A binder for this site must pair with a β-strand while covering the greasy side chains of a neighboring helix, all within a rim of charged residues. The target is the RNA-directed DNA polymerase from transposon BS of Paramuricea clavata, possibly just one domain of it. All structures and binding effects here are computed, and none has been measured.

Target sequence: MLHINETRLSGNIDDGFVNINGYDIFRADRNREGGGVALYVKTAINAYSRTDLIPDGLEAICLEIRKNRSKPFFVITWYRPPNSLVEIFDKFEILIRNLEAEDKEYQIVGI

Starting minibinder, 65 residues: MFFIIQHTGGKIYIYFIVGGRRYSIEADEDREFYIDGEPVELYPFDDDEERELLRRLLALLRRRR

The binder's first strand runs along target residues Y106 to G110, and its helix lies over target F89, E93 and I96. Mutations always refer to the binder. Each variant is compared with the working design, the best so far, which is initially the starting sequence.

## Variant 1

Problem: Q6E/H7K places opposite charges side by side in the first strand. How does predicted binding respond?

Solution: The predicted gain is large, and both mutations enter the working design. H7 hydrogen-bonded to target E100. K7 forms a salt bridge there and retains the backbone hydrogen bond and packing with target Y106. E6 only grazes target Q107, which Q6 rested against. Elsewhere, binder I5 picks up target I108, while binder R56 loses its salt bridge to target D90. Lysine's charge plausibly helps, but neither mutation is isolated.

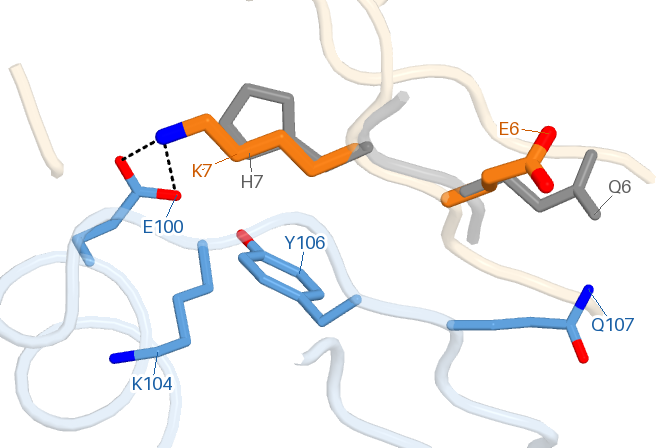
Q6E/H7K is shown near target E100, K104, Y106 and Q107, with old side chains gray, new ones orange and target residues blue. Throughout, dashed lines are the polar contacts of just the one model drawn; some don't hold up in repeat predictions, and the text doesn't count them.

## Variant 2

Problem: I12Y/R64Q changes the second strand and the end of the helix. What happens?

Solution: Computed binding drops sharply. Y12 adds a hydrogen bond to target E100, which I12 hardly reached. Q64 keeps arginine's contact with E100 but leaves target I96, as does binder L61. Uncovering that hydrophobic residue may cost more than the new bond provides.

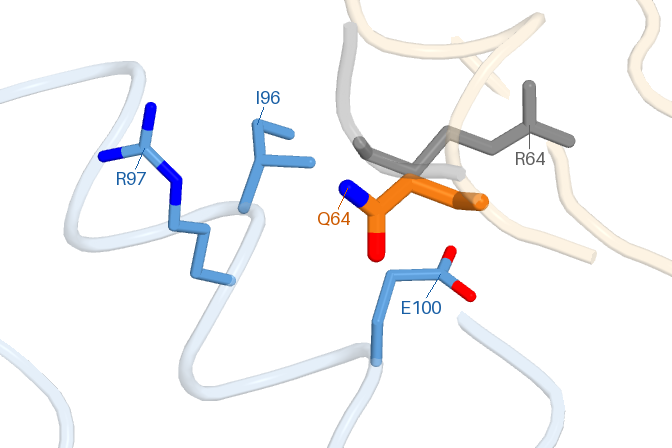
R64Q is shown with target I96, R97 and E100.

## Variant 3

Problem: What follows from F3L/I12L, which puts leucine in both the first and second strands?

Solution: A predicted loss follows. L3 preserves the backbone hydrogen bond to target G110 but lacks phenylalanine's packing against G110 and W78. L12 gains contact with target Y106. The missing ring is a likely cause, since glycine leaves room for a broad side chain, but the mutations are not separated.

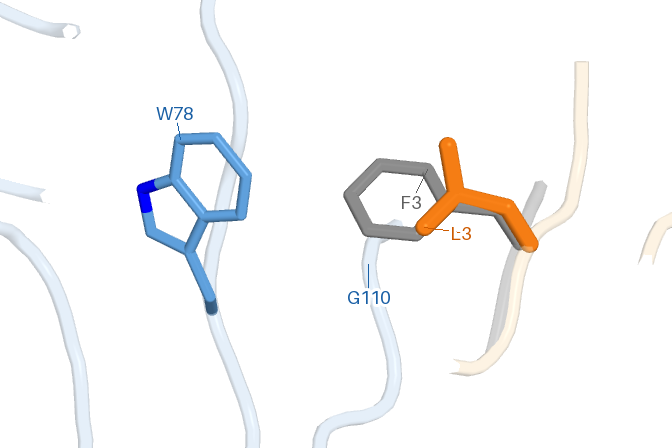
F3L is shown with target W78 and G110.

## Variant 4

Problem: E6W replaces an acid in the first strand with a large ring. What is the effect?

Solution: Computed binding goes down steeply. Like glutamate, tryptophan merely brushes target Y106 and Q107, so its bulk buys no packing. Other contacts shift in both directions, and the contacts do not clearly explain the drop.

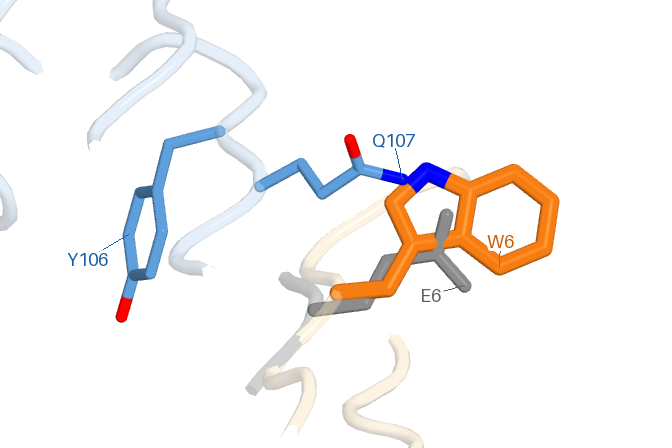
E6W is shown with target Y106 and Q107.

## Variant 5

Problem: E6R reverses the charge at that position. How does it fare?

Solution: The result is a large predicted loss, although R6 rests against target Q107 more than E6 did. The contacts do not account for this. Together with E6W, it suggests that glutamate's negative charge or modest size matters.

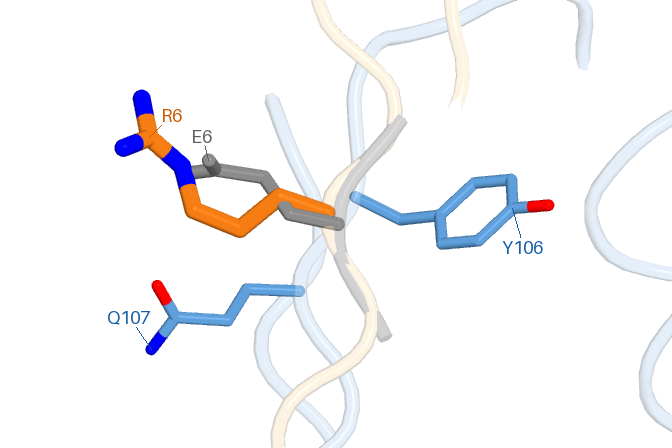
E6R is shown with target Y106 and Q107.

## Variant 6

Problem: L53M/R64Y puts methionine and tyrosine into the helix. Which way does computed binding move?

Solution: It falls a long way. M53 touches target R80 and F89, just as leucine did. Y64 adds target R97 to arginine's partners, I96 and E100, while binder L61 loses I96. Removing a positive charge beside E100 may hurt, though the methionine could also be responsible.

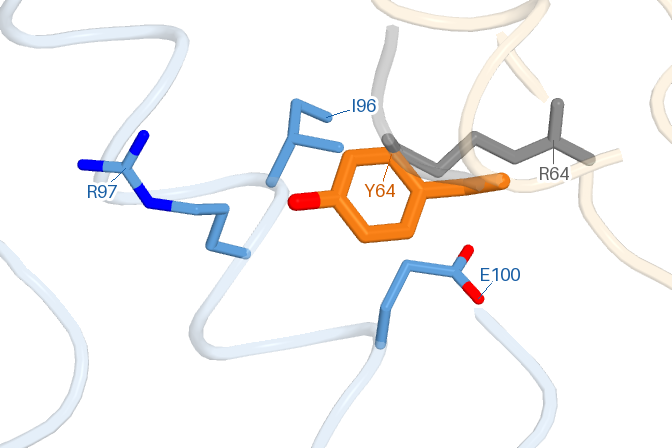
R64Y is shown with target I96, R97 and E100.

## Variant 7

Problem: K7F/R64K takes a lysine from the first strand and adds one to the helix. What results?

Solution: The predicted loss is large. F7 retains the backbone bond and packing with target Y106 but cannot form a salt bridge to E100. K64 still touches E100 but no longer I96. Binder R31 now pairs with E100, apparently without compensating. This fits a role for charge at position 7, though either mutation may contribute.

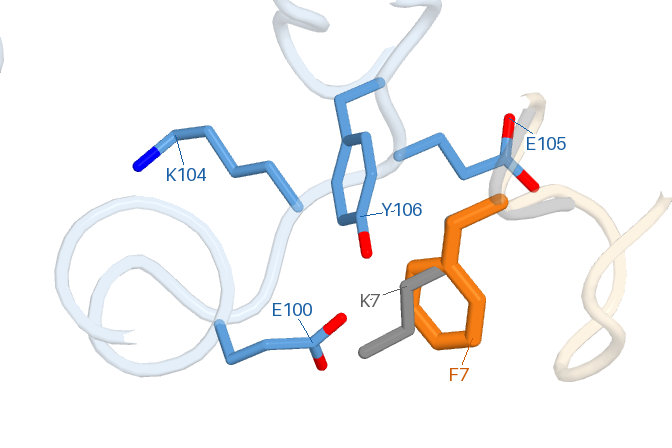
K7F is shown with target E100, K104, E105 and Y106.

## Variant 8

Problem: I4F/I12E gives the first strand a ring and the second an acid. What is the outcome?

Solution: Computed binding goes down markedly. F4 lies against target V109, whereas I4 lay against Q107. E12 makes almost no contact and brings negative charge toward target E100, which binder R64 stops touching. Repulsion is possible, as is the loss of isoleucine's strand-favoring branched shape.

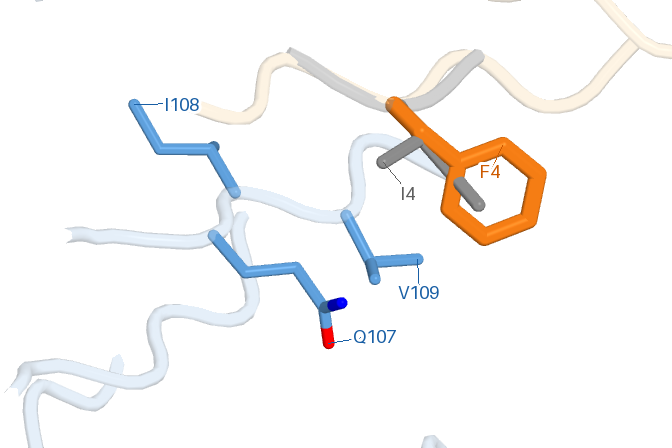
I4F is shown with target Q107, I108 and V109.

## Variant 9

Problem: L60I moves a side-chain branch one carbon closer to the helix backbone. Does it matter?

Solution: It gives a predicted gain and joins the working design. I60 keeps leucine's contacts with target F89, F92 and E93 and also reaches I96. The two residues are isomers, so the benefit probably comes from a closer fit to this largely hydrophobic patch.

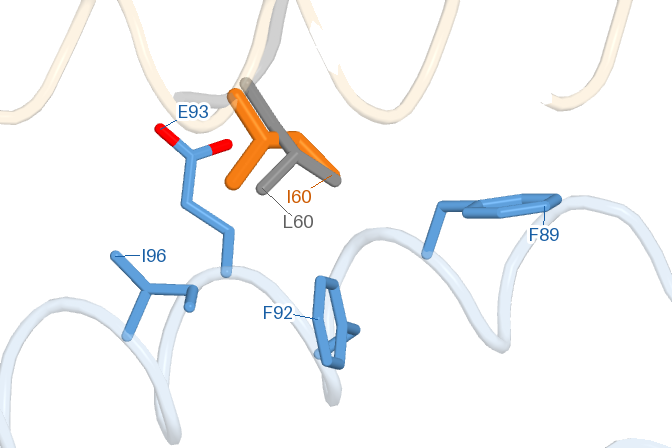
L60I is shown with target F89, F92, E93 and I96.

## Variant 10

Problem: R56L swaps a long, charged helix residue for a shorter, hydrophobic one. What does that do?

Solution: Computed binding goes down. Arginine lay across target V86 and F89, but leucine reaches only F89. Arginine's long stem can itself serve as a packing surface, and its reach seems useful here.

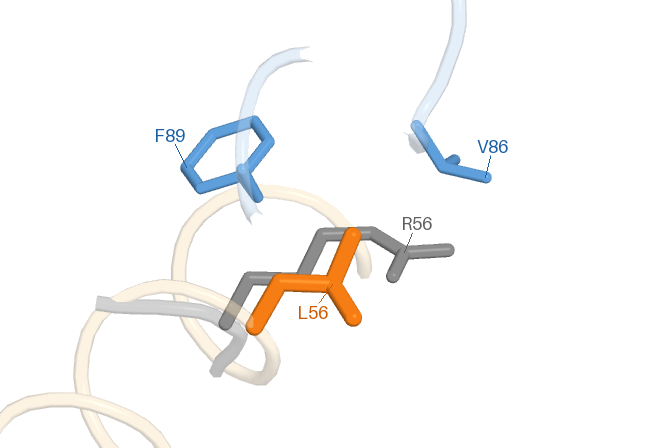
R56L is shown with target V86 and F89.

## Variant 11

Problem: T8R/R56E adds an arginine to the first strand and an acid to the helix. How do they perform?

Solution: Together they bring a predicted loss. R8 touches target E105 but gives up threonine's hydrogen bond without forming a salt bridge. E56, like L56, keeps target F89 and loses V86. Either change could be costly.

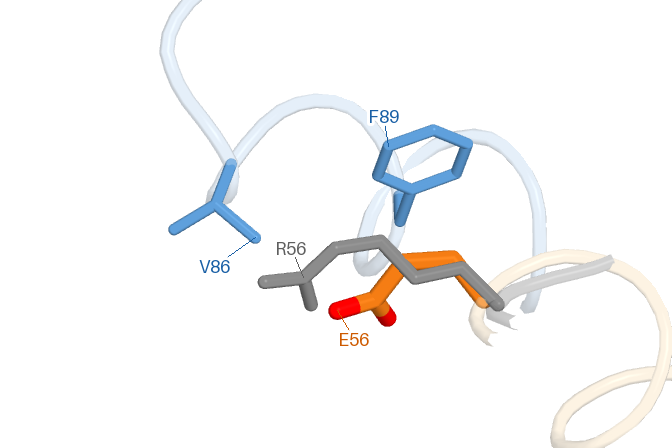
R56E is shown with target V86 and F89.

## Variant 12

Problem: R56E/R64V removes two arginines from the helix. What is predicted?

Solution: Computed binding declines. E56 again misses target V86. V64 touches target I96, R97 and E100, where R64 in the current working design touches only E100, but binder L61 loses I96. The wider contact does not rescue the pair.

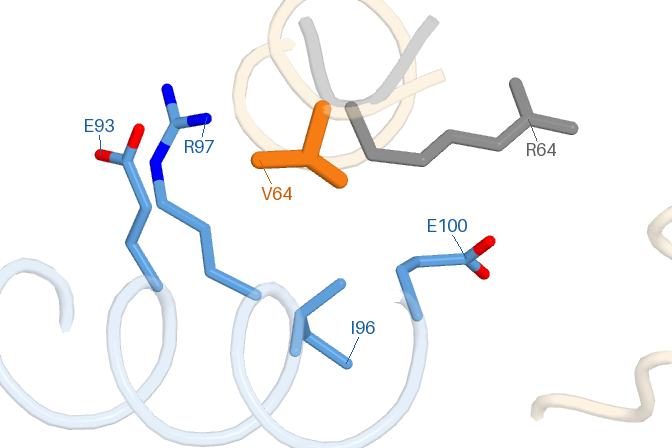
R64V is shown with target E93, I96, R97 and E100.

## Variant 13

Problem: M1V shortens the binder's first side chain. What changes?

Solution: Predicted binding is essentially unchanged, and the working design keeps methionine. Both residues only skim target G110, so this loop position probably contributes little.

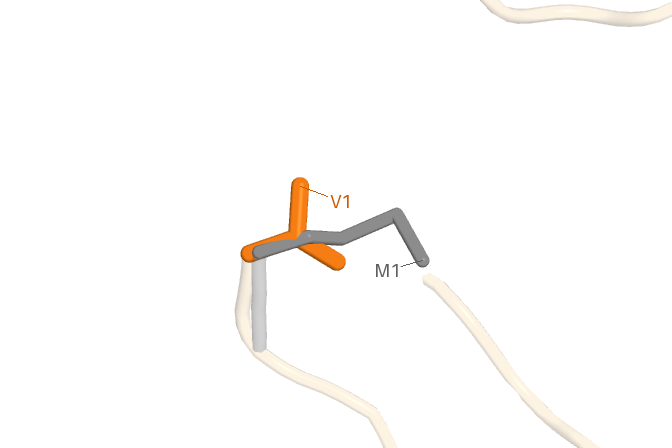
M1V is shown with no target residue close enough to draw.

## Variant 14

Problem: F2S/T8R places polar residues at either end of the first strand. How does the variant compare?

Solution: It shows a predicted loss. F2 covered target V109 and I111, and serine leaves both. R8 scarcely reaches target E105, to which T8 hydrogen-bonded. Each end seems to lose an anchor, though their shares of the cost are unknown.

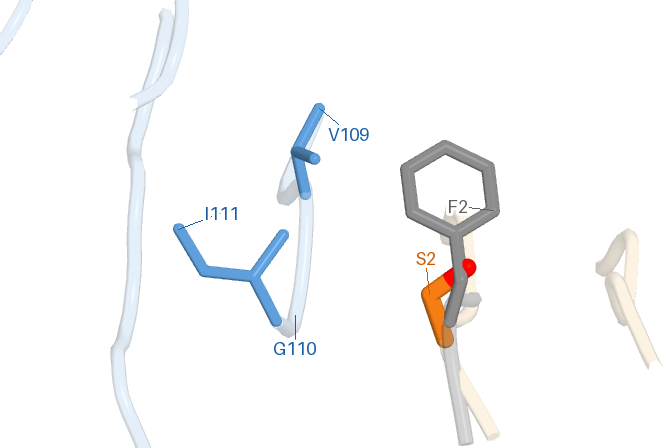
F2S is shown with target V109, G110 and I111.

## Variant 15

Problem: L53V trims a helix side chain by one carbon. What is the result?

Solution: Computed binding goes down. Leucine spanned target R80 and F89, whereas valine touches only F89, and binder I5 also loses target I108. Shorter reach and valine's weaker helix preference are plausible causes.

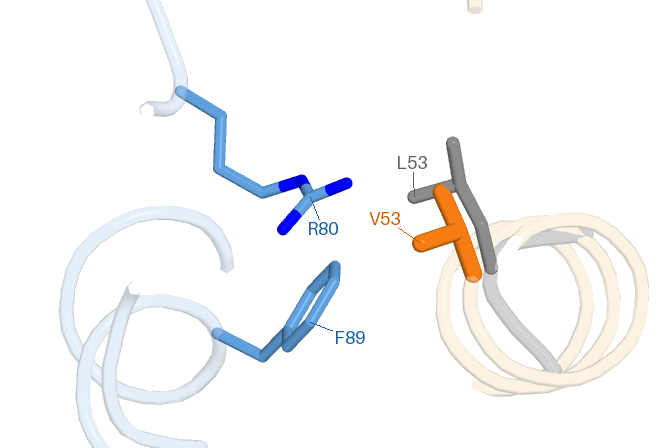
L53V is shown with target R80 and F89.

## Variant 16

Problem: R62K/R64V alters two arginines near the end of the helix. What follows?

Solution: The pair yields a predicted loss. Neither residue at position 62 makes lasting contact with the target. V64 again adds target I96 and R97, but binder I60 loses target F92 and I5 loses I108. Valine may disturb packing nearby, although K62 cannot be ruled out.

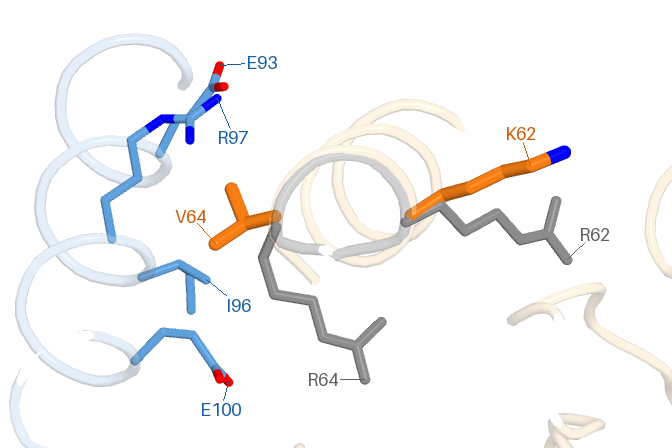
R62K/R64V is shown with target E93, I96, R97 and E100.

## Variant 17

Problem: E6Y puts a ring bearing a hydroxyl into the first strand. How does predicted binding respond?

Solution: It falls sharply. Y6 settles against target Q107, which E6 only grazed, but neighboring binder I5 loses target F92 and I108. As with tryptophan and arginine, a larger side chain without negative charge seems to suit this position poorly.

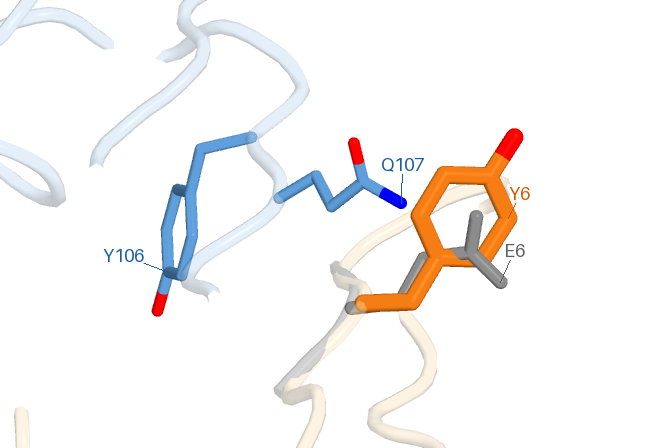
E6Y is shown with target Y106 and Q107.

## What the predictions favor

The best design overall carries Q6E/H7K/L60I. It shows a large predicted gain over the start, and its interface is modelled with confidence.

Final sequence: MFFIIEKTGGKIYIYFIVGGRRYSIEADEDREFYIDGEPVELYPFDDDEERELLRRLLAILRRRR

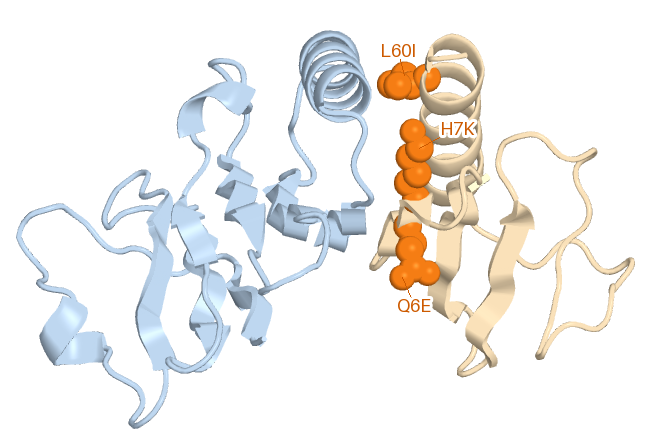
The final complex shows the target in pale blue, the binder in pale orange and side chains that differ from the start as orange spheres.

The predictions favor a binder strand whose positions 3, 5 and 7 make backbone bonds to target G110, I108 and Y106. Along it, they point to aromatic F2 and F3 over target V109/I111 and W78, branched I4 and I5, positive K7 beside target E100, and T8 hydrogen-bonding to target E105. Much of that evidence comes from paired mutations. Single mutations strongly favor glutamate at position 6 over tryptophan, arginine or tyrosine, despite its sparse contacts.

On the binder helix, shape and reach appear to count: L53 spans target R80 and F89, R56 spans V86 and F89, and I60 fits the patch from F89 to I96. R64 beside target E100 seems worth keeping, although it is never changed alone. The predictions argue against shortening positions 53 and 56, stripping aromatic rings from the start of the chain, or removing positive charge near target E100.